Side-chain swaps in a minibinder against a bacterial four helix bundle protein

Target sequence: MEAAVTSIDQNIAEGKGRQYRKEFIQFLYIAEGSLFEVLTLTKIFMRRRLLKEQEAAEIRKKAEVIDRKLHGLINSLRNRSKN

Starting binder: SIEKQFKFLLKLFKDDKEIQKILKKYQKKIKKTKDPEKKIKLAIKGDLKIMKILKKNGNEDGLYVVAGFAAIVVKQIPDEKLKAKYFKKLFKIL

All structures and outcomes here are model predictions, untested by experiment.

Trial 1. Problem: The template, meaning the best design so far, is initially the starting binder. Its swaps are I72->M in helix 4, and E80->N and K92->E in helix 5. I72 rests on target I30 and A31, E80 forms a salt bridge with target R48, and K92 grazes target K62. True or false: the variant is predicted to bind less tightly. Solution: False; predicted binding is roughly equal, so the template stays. M72 touches target F27 and I30, N80 meets target F45, and E92 has no lasting contact. The salt bridge seems dispensable or compensated for.

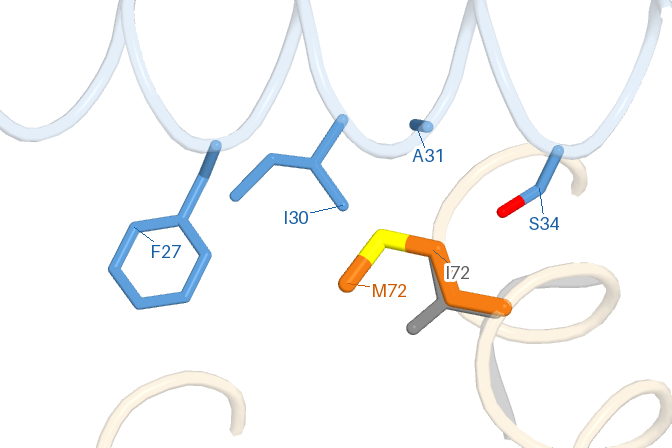
I72->M beside target F27, I30 and A31, with the old side chain gray, the new one orange and target residues blue. Throughout, dashed lines are the polar contacts of just the one model drawn; the text goes by what most predictions agree on, which may be fewer bonds.

Trial 2. Problem: E60->Y changes a helix 4 residue with no lasting target contact. Claim: this makes a better predicted binder. Agree or disagree? Solution: Disagree; it is about equal, and is dropped. Y60 also finds no steady partner, which probably explains the tie.

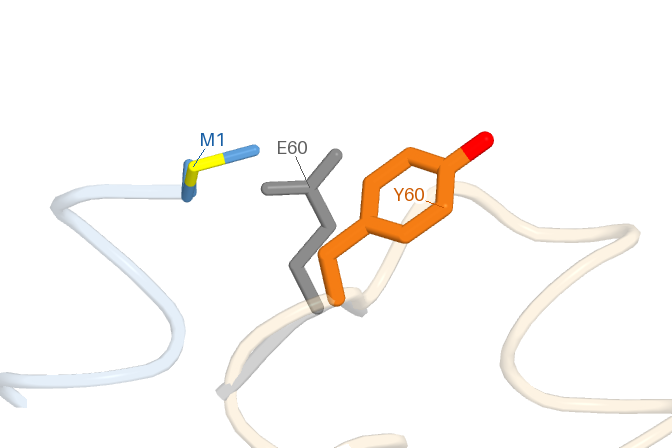
E60->Y near target M1.

Trial 3. Problem: F8->V shrinks a helix 1 residue lying against target Y20, E23, F24 and F27. Is predicted binding better or worse? Solution: Better, and this becomes the template. V8 keeps target F24 and F27, while binder L12 gains target A4, S7 and F24. A smaller side chain may let the helix settle more comfortably against the aromatic patch.

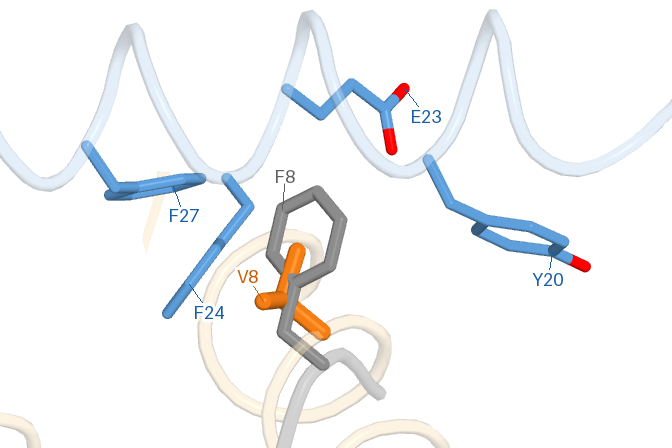
F8->V among target Y20, E23, F24 and F27.

Trial 4. Problem: The swaps are Q5->M in helix 1, E80->P in helix 5 and L94->V at the tail. The old residues meet target F27, R48 and I66, respectively. True or false: predicted binding weakens. Solution: False; it tightens, and all three are carried forward. M5 and V94 keep their partners, P80 gives up the salt bridge, and binder F91 gains target L35. Methionine may suit the aromatic ring, or proline the helix's start, but neither is tested alone.

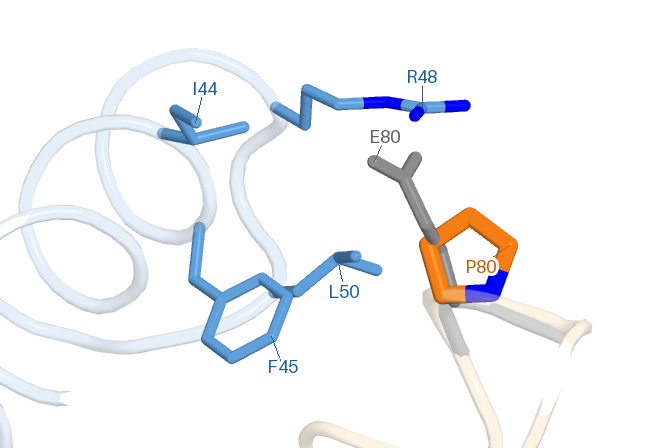
E80->P near target F45, R48 and L50.

Trial 5. Problem: Take F13->G, F69->V and P80->E. F13 in helix 1 has no steady target partner, F69 in helix 4 covers target F24, F27 and L28, and P80 skims target F45, R48 and L50. Claim: predicted binding improves. Agree or disagree? Solution: Disagree; it worsens, and the template stays. E80 restores the salt bridge to target R48, but V69 reaches only target F27, and helix 1 loses contacts. Lost aromatic packing is a plausible cause, as is glycine loosening the helix.

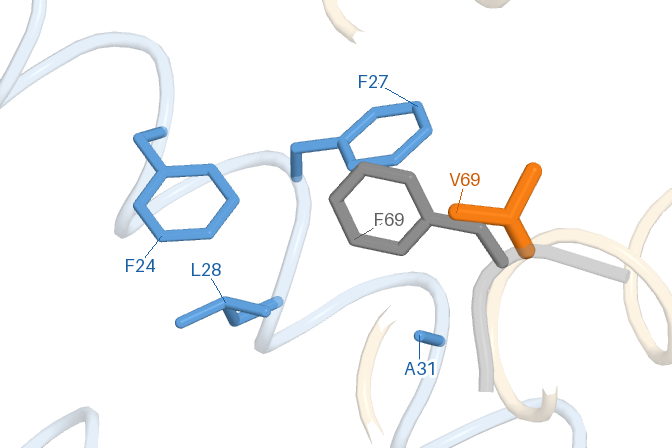
F69->V beside target F24, F27 and L28.

Trial 6. Problem: S1->M replaces the binder's first residue, which brushes target F27. Is predicted binding better or worse? Solution: Neither; it is about the same, so S1 stays. M1 does lie against target F27, but a contact from a presumably mobile chain end may be worth little.

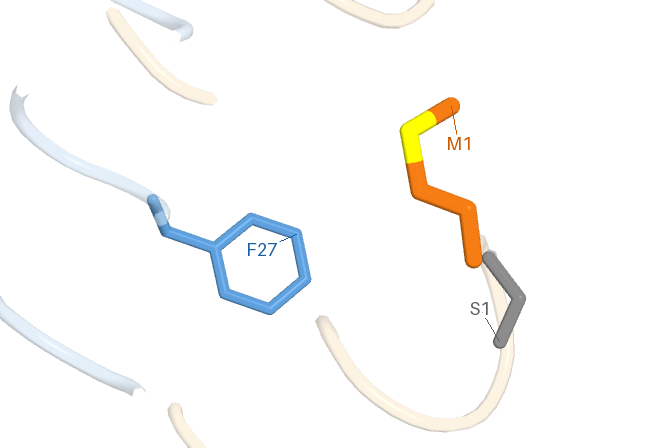
S1->M next to target F27.

Trial 7. Problem: The swaps are L12->Q, K14->R, G68->V and K88->E. L12 touches target I8, N11, Y20 and F24, while G68 in helix 4 grazes target A31 and L70. K14 in a loop and K88 in helix 5 form salt bridges with target E14 and E55. True or false: predicted binding weakens. Solution: True, and by a lot, so the template stays. Q12 keeps only target F24, both salt bridges vanish, and E88 sits near the like-charged target E55. V68 meets target A31, L35 and L70. Repulsion, lost nonpolar packing and crowding could all contribute.

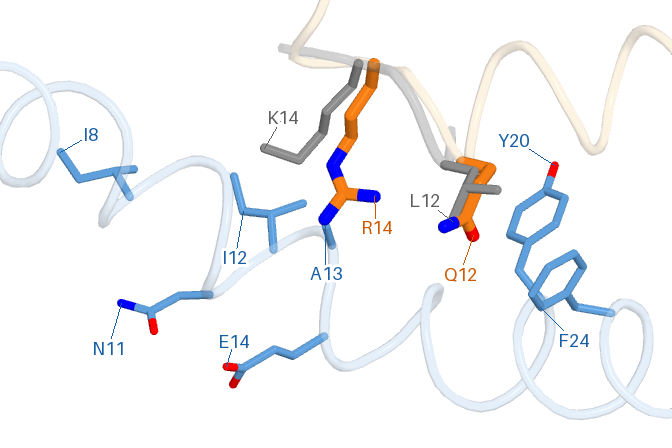
L12->Q and K14->R near target I8, N11, E14 and F24.

Trial 8. Problem: V94->A trims the last residue, which rests on target I66. Claim: predicted binding improves. Agree or disagree? Solution: Disagree; it is about equal, and V94 stays. A94 only skims target K62 and I66, so the tail's packing apparently matters little.

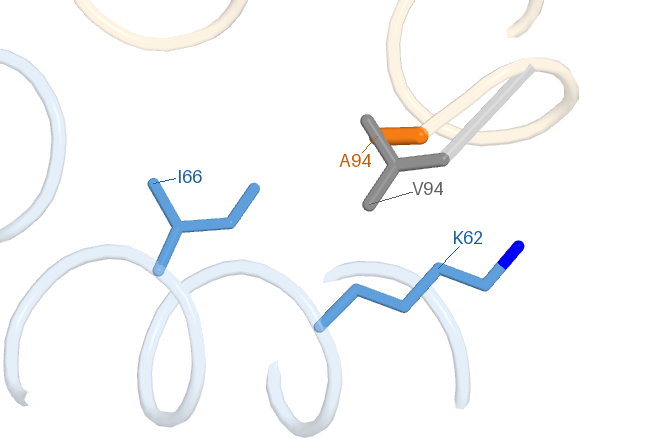
V94->A beside target K62 and I66.

Trial 9. Problem: Helix 4 takes Y64->F, G68->L and A71->P, and helix 5 takes F87->Y. Y64 lies on target I66 and K69, and F87 on target V38, L41 and F45. G68 grazes target A31 and L70, and A71 target S34 and L35. Is predicted binding better or worse? Solution: Worse; none is kept. F64 adds target M1, L70 and L73, L68 presses on target A31 and L70, and Y87 keeps its partners, yet helix 1 loses contacts. Proline may distort helix 4, or bulk at 68 may wedge the proteins apart.

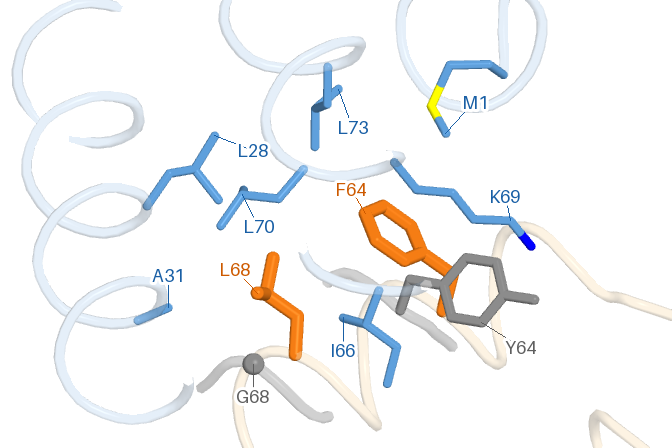
Y64->F and G68->L near target A31, I66, K69 and L70.

Trial 10. Problem: The swaps are N59->A, A67->K and F91->R. N59 in a loop has no steady partner, and A67 in helix 4 brushes target I66. F91 in helix 5 nestles among target L35, V38, I59, K62, A63 and I66. True or false: predicted binding weakens. Solution: True, drastically, and the template stays. No reliable bound arrangement emerges, so new contacts are unknown. Putting positive charge in and beside a largely nonpolar pocket is the likely problem.

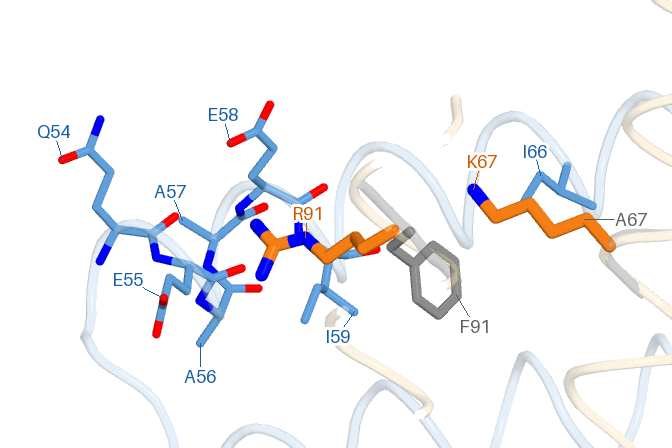
F91->R and A67->K, overlaid on the template's pose, near target E58, I59 and I66.

Trial 11. Problem: Take V8->I, D61->N and F91->I. V8 now touches target Y20, F24 and F27, D61 in helix 4 has no lasting contact, and F91 fills its pocket. Claim: predicted binding improves. Agree or disagree? Solution: Disagree; it worsens, and the template stays. I8 adds target E23, and N61 makes only glancing contacts. I91 meets target E58, I59 and K62 but loses target L35, V38, A63 and I66. The underfilled pocket is the leading suspect, since hydrophobicity cannot replace reach.

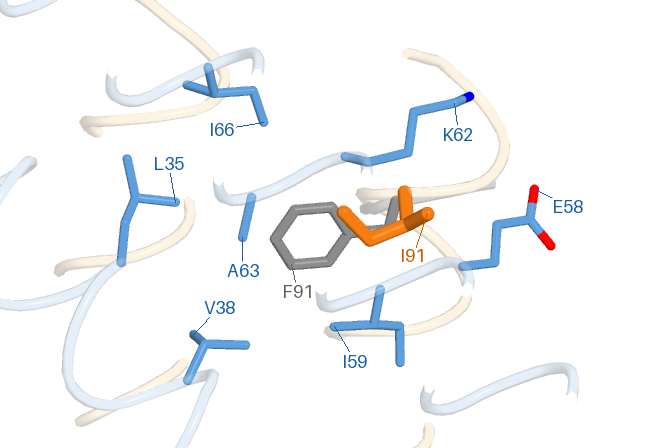
I91 from the F91->I swap, with target L35, V38, I59, K62 and I66.

Trial 12. Problem: The swaps are D61->N, F69->M, F87->Y and F91->Y. D61 lacks a steady partner, while the phenylalanines occupy the target's F24/F27/L28 patch, V38/L41/F45 patch and I59/I66 pocket, respectively. Is predicted binding better or worse? Solution: Worse; none is kept. Y91 retains the pocket contacts, Y87 trades target L41 for a hydrogen bond to target E37, and M69 holds only target F27. Thinner packing or partly buried hydroxyls may be responsible.

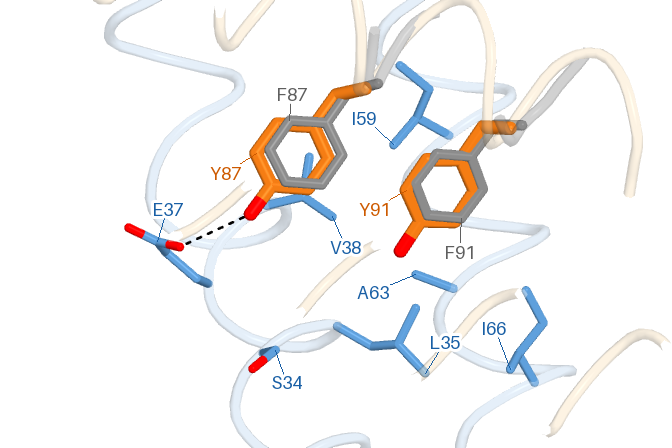
F91->Y and F87->Y near target L35, E37, V38 and I59.

Trial 13. Problem: Take V8->F, A84->P, F91->G and V94->L. V8 touches target Y20, F24 and F27, A84 in helix 5 touches target F45 and L50, F91 fills its pocket, and V94 meets target I66. True or false: predicted binding weakens. Solution: True, severely, so the template stays. The model cannot place this binder with confidence. F8 and L94 both occur in the starting design, so suspicion falls on glycine emptying the pocket and proline disrupting helix 5.

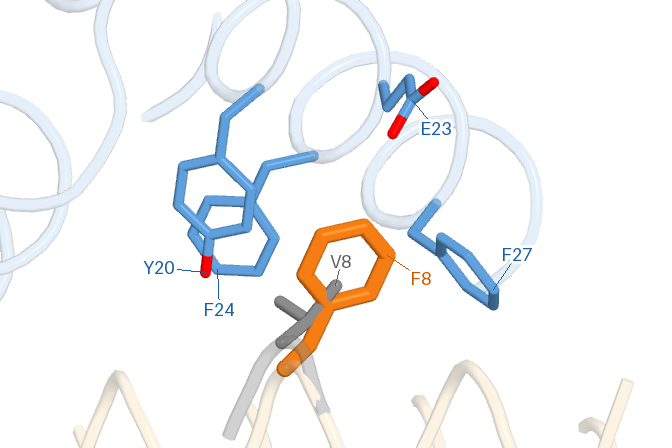
V8->F with target Y20, E23, F24 and F27.

Trial 14. Problem: The swaps are K11->E, K14->S, K75->V and P78->K. K11 in helix 1 lies against target Y20 and the like-charged K16. K14 and helix 4's K75 form salt bridges with target E14 and E37, and P78 in a loop has no steady partner. Claim: predicted binding improves. Agree or disagree? Solution: Agree, and all four enter the template. E11 forms a salt bridge and a backbone hydrogen bond with target K16. S14 and V75 surrender their bridges, though V75 still touches target E37, and K78 stays free. Relieved repulsion is a tempting explanation, but this trial cannot isolate it.

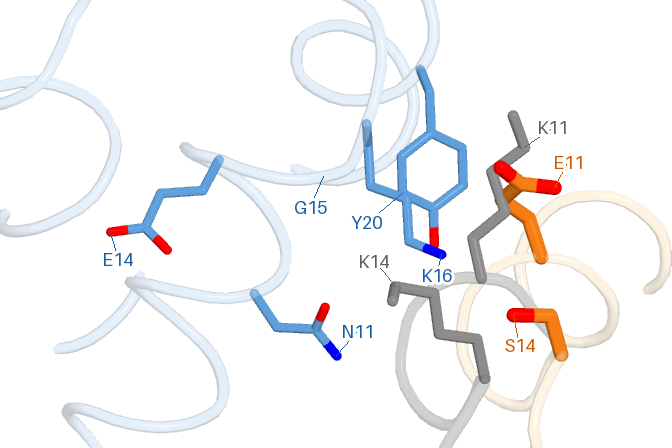
K11->E and K14->S near target E14, K16 and Y20.

Trial 15. Problem: Take E11->K, P80->E and K83->M. E11 pairs with target K16, while in helix 5 P80 touches target R48 and K83 target F45. Is predicted binding better or worse? Solution: Neither; the template stays. K11 loses the salt bridge but keeps the backbone hydrogen bond, E80 pairs with target R48, and M83 adds target L41. The changes may cancel, or each may matter little.

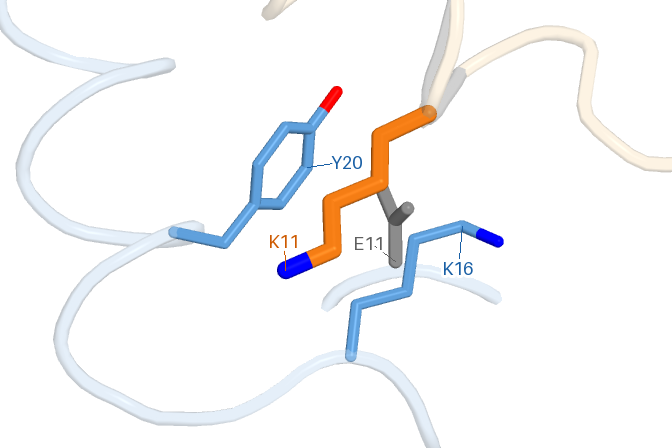
E11->K beside target K16 and Y20.

Trial 16. Problem: E11->R alone reverses the charge of a residue touching target K16 and Y20. True or false: predicted binding weakens. Solution: False; it is roughly equal, and E11 stays. R11 loses the salt bridge but hydrogen-bonds to the backbone of target K16 and still lies on target Y20. Negative charge here therefore seems unnecessary, which casts doubt on the charge explanation for trial 14.

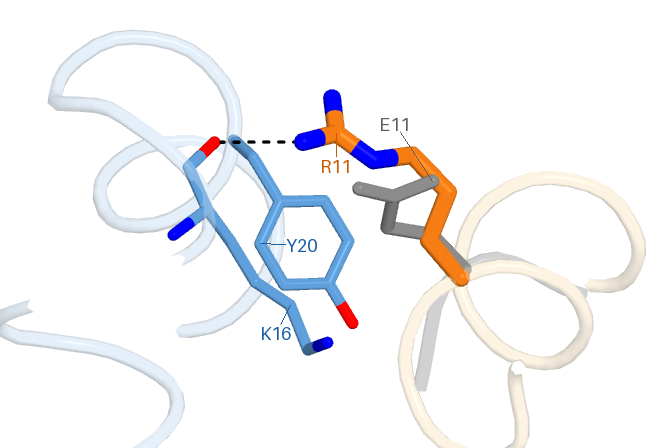
E11->R beside target K16 and Y20.

Trial 17. Problem: Y64->I removes a ring resting on target V65, I66 and K69. Claim: predicted binding improves. Agree or disagree? Solution: Disagree; it is about equal, so Y64 stays. I64 keeps target I66 and K69 and exchanges target V65 for L70. This site seems content with nonpolar bulk, aromatic or not.

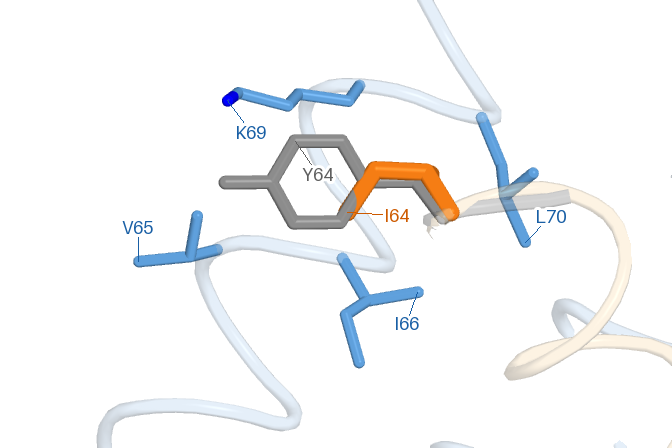
Y64->I among target V65, I66, K69 and L70.

Trial 18. Problem: Helix 4 takes F69->L, A71->L and I72->T. F69 touches target F24 and F27, A71 target L35, and I72 target I30 and A31. Is predicted binding better or worse? Solution: Worse; none is kept. L71 adds target S34, and the more polar T72 keeps its partners. L69 loses target F24, as valine and methionine did, and helix 1 again loses contacts. That pattern suggests the ring matters, although it is never swapped alone.

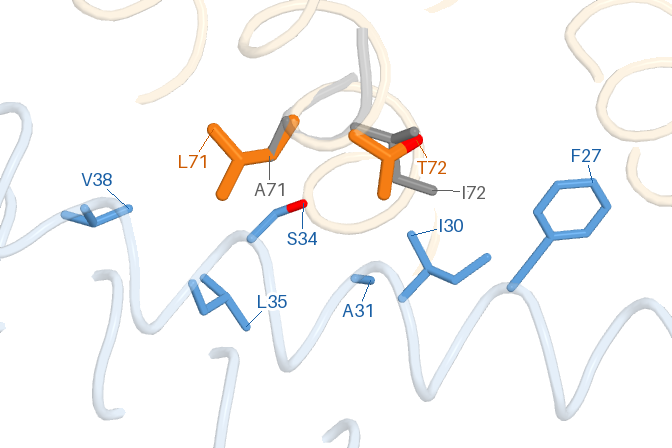
I72->T and A71->L near target I30, A31, S34 and L35.

The best design is the template from trial 14, predicted to bind far better than the start. It carries Q5->M, F8->V, K11->E, K14->S, K75->V, P78->K, E80->P and L94->V.

Final binder: SIEKMFKVLLELFSDDKEIQKILKKYQKKIKKTKDPEKKIKLAIKGDLKIMKILKKNGNEDGLYVVAGFAAIVVVQIKDPKLKAKYFKKLFKIV

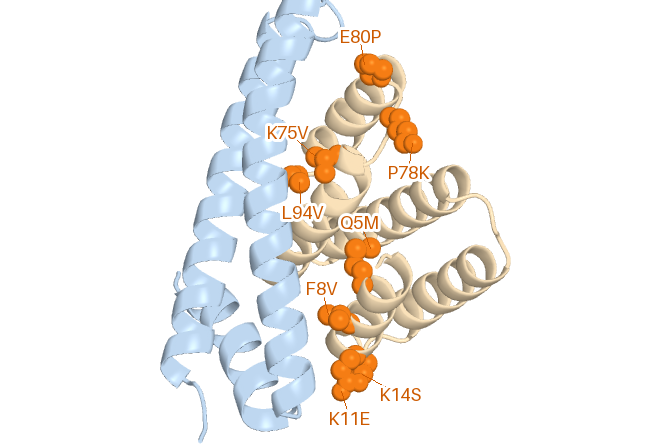
The final complex, with the target pale blue, the binder pale orange and side chains that differ from the start as orange spheres.

The predictions favor a binder built around three phenylalanines: F91 in the pocket lined by target L35, V38, I59, A63 and I66, F69 against target F24 and F27, and F87 over target V38, L41 and F45. Every variant replacing one is predicted to bind worse, though always with other swaps present. Around these, the predictions favor compact valine at binder position 8, the only swap to help on its own, and nonpolar side chains at 12, 64 and 72.

Binder positions 1, 11, 60, 80 and 94 appear tolerant, and the salt bridges to target K16 and R48 look optional. The grouped trials suggest avoiding charge or lost bulk at binder 91, large residues at 68, proline within the helices at 71 or 84, and an acid at 88 facing target E55.